Designing a minibinder for a DUF2889 domain-containing protein

The target was a DUF2889 domain-containing protein from a Syntrophomonadaceae bacterium.

Target sequence: MELYARHKALTVTLSGQEEMTAVSSLNDGIHIVEVTLVCRASTAEIISAQAKMIKYPWNLCEVAAKQITLIEGLKIGPGIRSEIERRIGKKKGCTHVVDLAIEAVRGIIQGQYRLRYLPTTREERINLVQSDMEGTCFSYSNPHLNLEATGDWAEGALLPEQYEELKRIMARN

Starting binder: GNFPFFNEDSVEYMRNLYDDYKESGDVKGFKKAFQEFIEERADLKEIPEDYAFKSILDLLKDKDKDLYEEVLEVLEQ

The predicted pose of the binder on its target:
Amino acid sequence: MELYARHKALTVTLSGQEEMTAVSSLNDGIHIVEVTLVCRASTAEIISAQAKMIKYPWNLCEVAAKQITLIEGLKIGPGIRSEIERRIGKKKGCTHVVDLAIEAVRGIIQGQYRLRYLPTTREERINLVQSDMEGTCFSYSNPHLNLEATGDWAEGALLPEQYEELKRIMARN
Amino acid sequence: GNFPFFNEDSVEYMRNLYDDYKESGDVKGFKKAFQEFIEERADLKEIPEDYAFKSILDLLKDKDKDLYEEVLEVLEQ
């Protein structure tokens, strides 16, 4: 007998010419909630913040979710968690919406990492990631134990036009 | 510097934390605020706290050596 199940997802896309969109969702059978943050890639400013409650236990949950627009204009940088909590947290909003918004912020940051690695060759990418992440986990702390990339995460070559587009985006930051 | 994890925004934030300390003289408040900053950076960037701590200090040392020395002085109290 299954008593509880929770599914969370996060997707980040490079949207439009200068934007990253993070979609963060929760489905636990009682709540089906989706938070979407659109962030300007060059400034890390939240341009748009939306919460969609598809399923929720109380009628006021949907009203609380609309508070998320109060985080528009925030820059994703130092202090952002406290500022999100100040504007839409605690008794001002929904705990799940706050949690999903913070997860979407983590997503934007992962997108920034991806933009750093994409315009590199396989060998450059492996070396750069090892250098950046040195000491952060068992693998990155023990390269002398025959550390080898698995799967396809290091693979891929950009087409010339994709490379130029990423360079243009990165130059704006 | 520490491009993927920390940049000039973090230096500015640390300068502001130190300036607040300089006005208040509150060592305990500074240490708390600094720890909260490290915890936030580690959490949102999905890296260990000790890595974030070291990276922030390395960034300060590289970008604003005076601030670096000032911060270390307070942290060691």
């Amino acid at each position: 007998m299954e008593l509880y199940a929770r599914h969370k997802a996060l997707t980040v896309t490079l949207s439009g010419q200068e934007e990253m969109t993070a979609v963060s969702s929760l489905n636990d059978g009682i709540h089906i909630v989706e938070v979407t943050l659109v962030c300007r890639a060059s400034t890390a400013e939240i341009i748009s913040a939306q919460a969609k409650m598809i399923k929720y236990p109380w009628n006021l949950c949907e009203v609380a979710a609309k508070q998320i627009t109060l985080i528009e204009g925030l820059k994703i940088g130092p202090g952002i968690r406290s500022e999100i909590e100040r504007r839409i947290g605690k008794k001002k909003g929904c705990t799940h919406v706050v949690d999903l918004a913070i997860e979407a912020v983590r997503g934007i940051i992962q997108g920034q990492y991806r933009l750093r690695y994409l315009p590199t060759t396989r060998e450059e990418r492996i070396n750069l990631v090892q250098s950046d992440m040195e000491g952060t986990c068992f693998s990155y702390s023990n390269p002398h134990l025959n550390l080898e990339a698995t799967g396809d995460w290091a693979e891929g070559a950009l087409l010339p036009e994709q490379y130029e587009e990423l360079k243009r985006i990165m130059a704006r930051n | 510097g520490n491009f993927p994890f920390f940049n000039e925004d973090s230096v500015e934030y640390m300068r502001n934390l130190y300036d607040d300390y300089k006005e208040s003289g509150d060592v305990k408040g500074f240490k708390k605020a600094f720890q909260e900053f490290i915890e936030e950076r580690a959490d949102l960037k999905e890296i260990p706290e000790d890595y974030a701590f070291k990276s922030i200090l390395d960034l300060l040392k590289d970008k604003d050596k005076d601030l670096y020395e000032e911060v270390l002085e307070v942290l060691e109290q």

All structures and effects on binding were computed by a structure prediction model, not measured.

The first mutant, D43E+P48K, was predicted to bind far more weakly than the starting binder, which remained the current lead. Binder Asp43 had formed salt bridges with target Arg81 and Arg106, and loop residue Pro48 had rested against target Thr136. The mutant could not be placed reliably, so neither edit could be singled out.

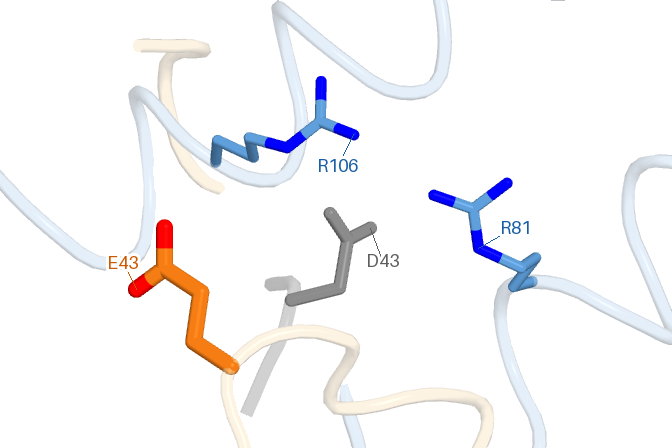
D43E overlaid on the lead's pose near target Arg81 and Arg106, with the old side chain gray, the new one orange and target residues blue. Each close-up shows one of several predicted models, with close polar atoms joined by dashes; the discussion ignores those that don't recur across predictions.

Y13R+L44K was also predicted to bind much worse. Binder Tyr13, in helix 1, had touched target Pro78, and Leu44, in helix 2, target Val105. No dependable pose emerged, but putting charges against nonpolar partners was a plausible cost.

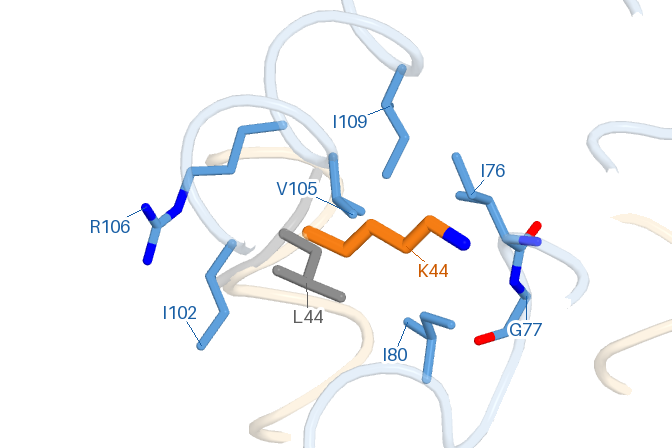
L44K overlaid on the lead's pose near target Ile102, Val105 and Ile109.

With Y13R+L44M, the modelled interface deteriorated sharply. Binder Arg13 still reached target Pro78, and Met44 touched Ile102 and Arg106 as well as Val105. Binder Phe5 gained target Ile109, while Glu40 stopped packing against target Arg81. These contacts did not readily explain so large a loss.

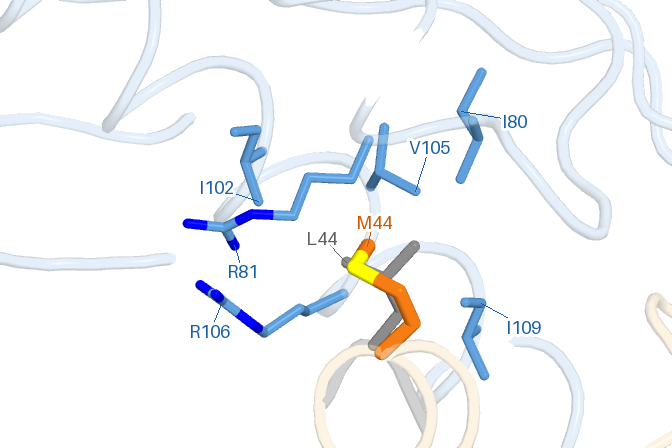
L44M with target Ile102, Val105 and Arg106.

E40R+L44V was predicted to weaken binding greatly and gave no trustworthy pose. Binder Glu40, in helix 2, had hydrogen-bonded to the backbone of target Gly79, Ile80 and Arg81, where a helix begins. A carboxylate suits the exposed NH groups at such a site, whereas arginine cannot accept their hydrogen bonds. The shorter Val44 may also have fallen short of target Val105.

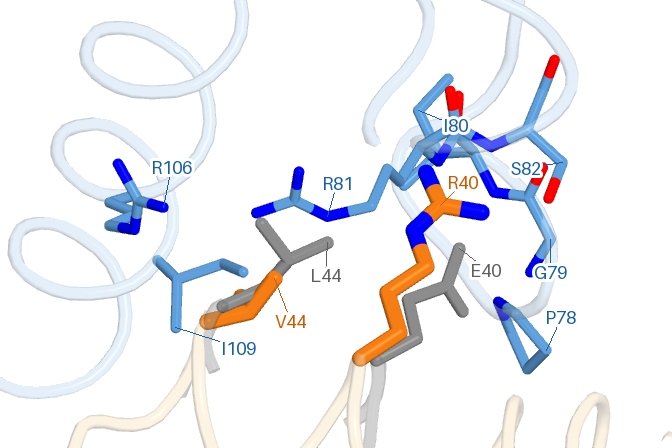
E40R+L44V overlaid on the lead's pose near target Gly79, Ile80 and Arg81.

F37I+D43E was predicted to bind worse. Binder Phe37, in helix 2, had lain against target Pro78, but Ile37 only grazed Pro78 and Gly79. Glu43 kept both salt bridges and leaned on target Arg81, so losing the aromatic ring seemed the likelier cause.

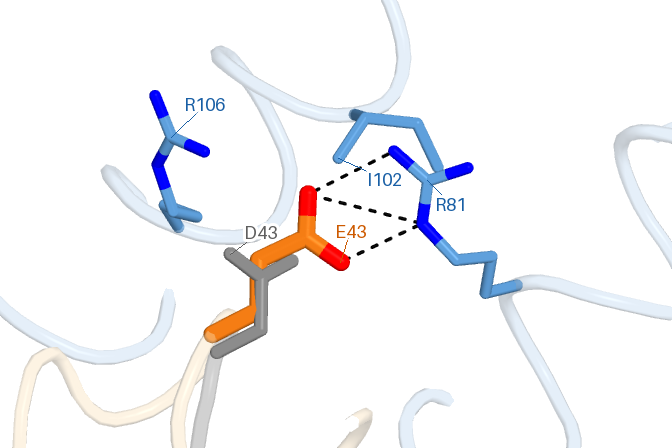
D43E with target Arg81 and Arg106.

Predicted binding was far weaker for Y13R+D43E, whose placement was uncertain. Every mutant carrying Y13R had now fared very poorly, suggesting that target Pro78 preferred an aromatic neighbor, although that edit was never tested alone.

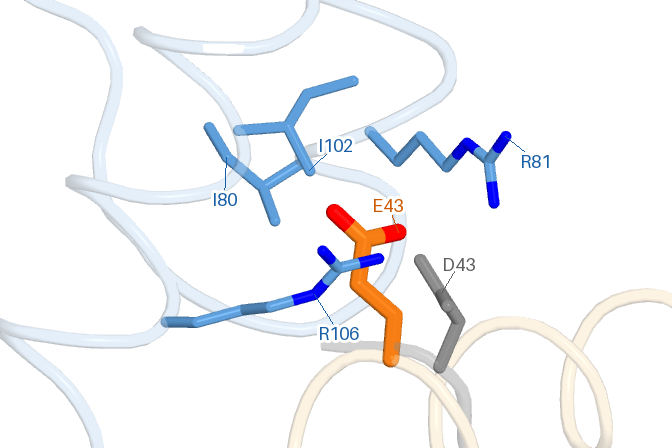
D43E near target Arg81, Ile102 and Arg106.

E39K+R41Y left predicted binding essentially unchanged, and the lead was kept. Both edits lay in helix 2, and position 39 made no lasting target contact before or after. Tyr41 gave up Arg41's hydrogen bond to the target Gly77 backbone and its contact with Pro78. New packing of binder Phe6 against target Gly77, and binder Asp9 against target Lys75, may have compensated.

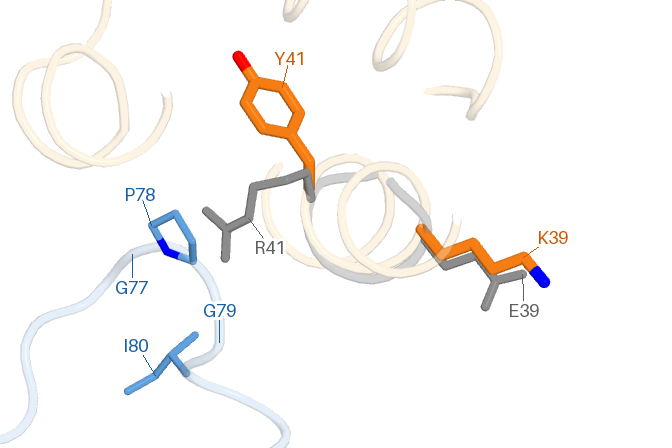
E39K+R41Y near target Gly77 and Pro78.

The modelled interface deteriorated severely with E40L+R41H, leaving no credible pose. Leucine could not reproduce binder Glu40's hydrogen bonds to the target backbone. Since Arg41 had just been replaced without net cost, losing Glu40 was the stronger suspect, though histidine might have contributed.

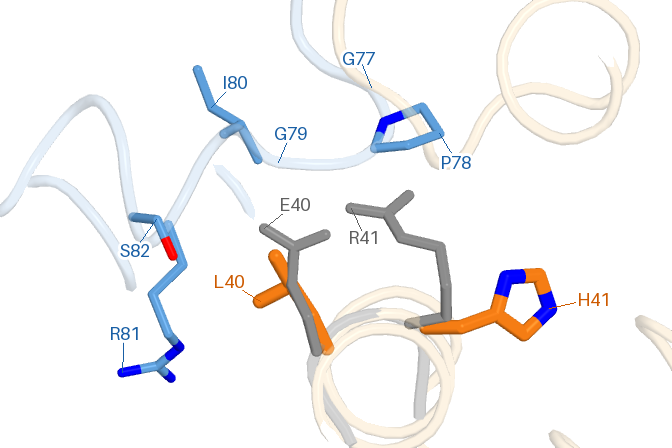
E40L+R41H overlaid on the lead's pose near target Gly77, Gly79, Ile80 and Arg81.

D9K+E46W was predicted to bind much more weakly. Binder Asp9, in helix 1, had paired with target Lys75 and touched Pro78, while loop residue Glu46 had contacted target Arg106 and hydrogen-bonded to Gln110. The pose was unresolved, but both edits removed acids beside basic target residues, and Lys9 may have repelled Lys75.

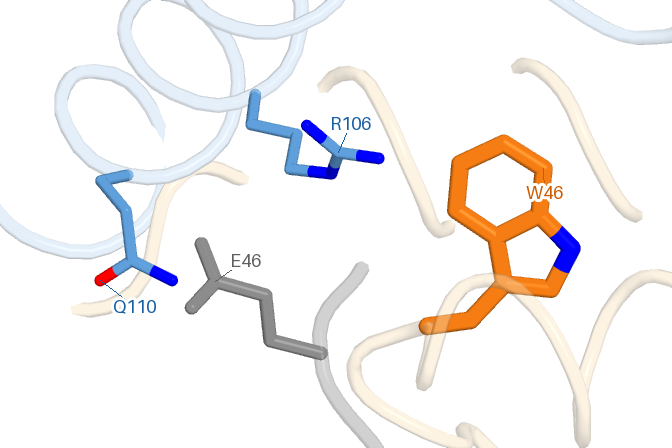
E46W overlaid on the lead's pose near target Arg106 and Gln110.

For L44M+P48Q, predicted binding was far worse. The binder's old contacts with target Val105 and Thr136 could not be followed because the mutant had no reliable placement. Proline restricts the backbone, so replacing it may have loosened the binder's loop, but Met44 had also appeared in an earlier large loss.

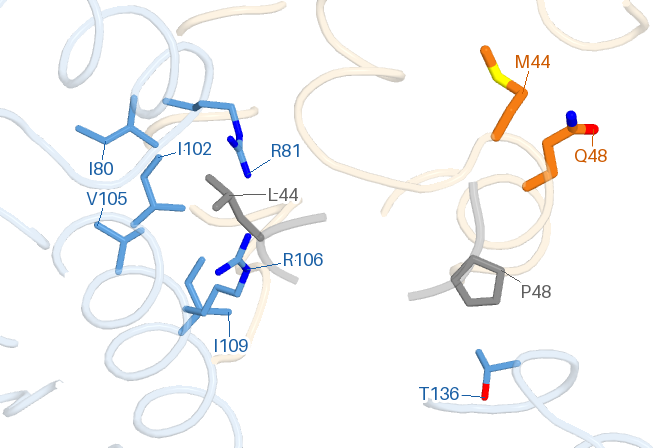
L44M+P48Q overlaid on the lead's pose near target Val105 and Thr136.

D9T+D43H was predicted to weaken binding drastically, again without a dependable pose. Threonine and a mostly neutral histidine replaced the binder acids that had paired with target Lys75, Arg81 and Arg106. Losing that charge complementarity was a likely explanation.

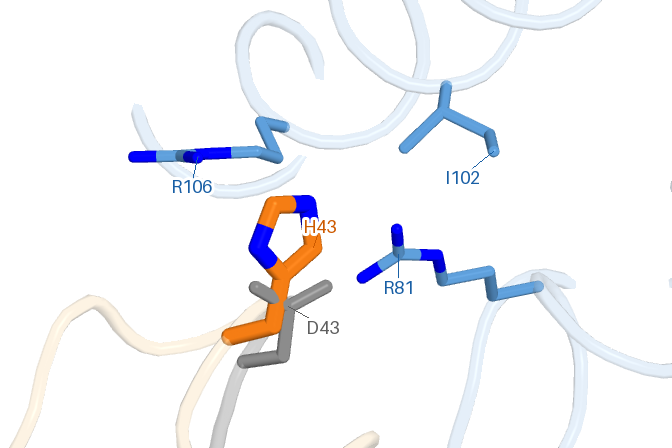
D43H near target Arg81 and Arg106.

E46A+Y51E was predicted to bind more weakly. Binder Ala46 lost the contacts with target Arg106 and Gln110. In helix 3, Tyr51 had hydrogen-bonded to the target Asp132 backbone and touched Thr136, whereas Glu51 met only Gly135, in a stretch already bearing acids. Binder Leu44 gained target Ile109, apparently too little to compensate.

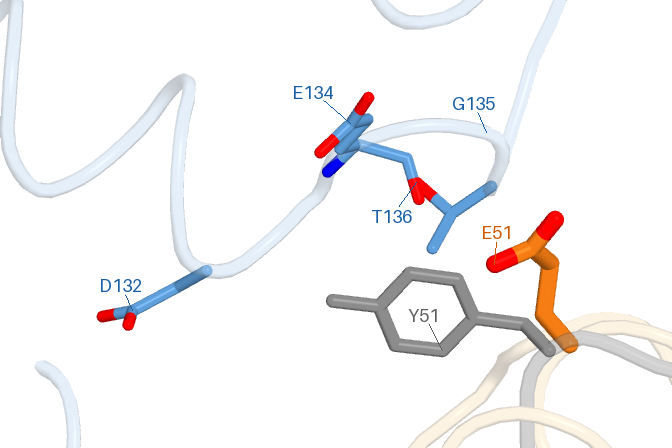
Y51E with target Asp132, Glu134, Gly135 and Thr136.

K45Y+Y51W was predicted to bind more tightly and became the current lead. In helix 2, binder Tyr45 kept Lys45's contact with target Ile109 and its backbone hydrogen bond to Tyr113, and added packing against Tyr113. Trp51 hydrogen-bonded to the target Glu134 backbone instead of Asp132 and covered Gly135 and Thr136. Either ring could have helped, outweighing binder Glu46's lost contact with target Arg106.

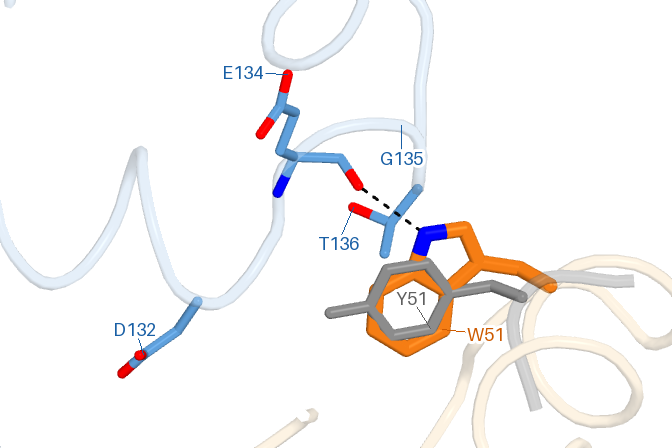
Y51W with target Asp132, Glu134, Gly135 and Thr136.

Against this new lead, E46A+P48L was predicted to bind far worse. Binder Ala46 lost the hydrogen bond to target Gln110, while Leu48 still touched Thr136. Farther away, binder Phe3 lost target Met133, and binder Phe5 lost target Arg116 and Tyr117. As with the other Pro48 replacements, a changed loop shape was a possible cause.

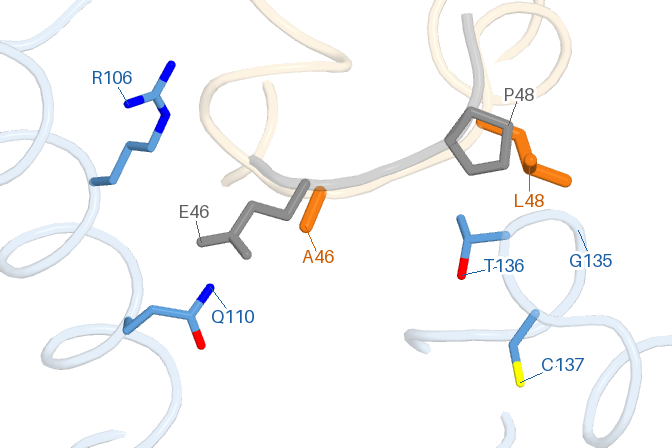
E46A+P48L with target Arg106, Gln110 and Thr136.

The modelled interface improved with Y45F+W51F, which became the current lead. Binder Phe45 kept all of Tyr45's contacts, so the hydroxyl appeared dispensable. Phe51 touched only target Thr136, giving up Gly135 and the hydrogen bond to Glu134. Binder Glu46 regained target Arg106, while binder Tyr13 lost target Gly79. The contacts alone did not clearly explain the gain.

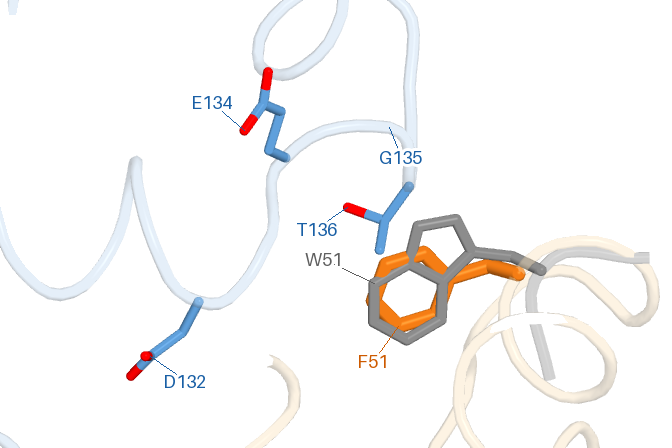
W51F with target Glu134, Gly135 and Thr136.

This last mutant was the best overall. It differed from the start by K45F+Y51F, had a confidently modelled interface, and was predicted to bind far better than the starting binder.

Final binder: GNFPFFNEDSVEYMRNLYDDYKESGDVKGFKKAFQEFIEERADLFEIPEDFAFKSILDLLKDKDKDLYEEVLEVLEQ

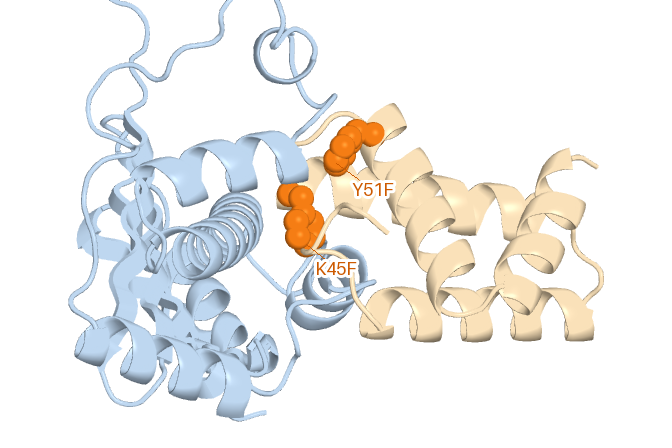
The final complex, with the target pale blue, the binder pale orange and side chains that differ from the start as orange spheres.

The predictions favored a binder with acids facing the target's basic and backbone groups: Asp9 at Lys75, Glu40 at the backbone of Gly79 to Arg81, Asp43 between Arg81 and Arg106, and Glu46 beside Arg106. They favored binder Tyr13 and Phe37 around target Pro78, Leu44 at target Val105, and Pro48 at target Thr136. Both gains came with aromatic rings at binder position 45, against target Ile109 and Tyr113, and position 51, against target Thr136, with the phenylalanine pair doing best. Binder Phe3, Pro4 and Phe5 covered the target surface around Tyr113 and Arg116 but were never varied, while positions 39 and 41 tolerated one joint change.

The predictions disfavored removing or reversing those acids, putting charges at binder positions 13, 44 or 51, and replacing Pro48. Because every mutant carried paired edits, each preference for a single position remained an inference.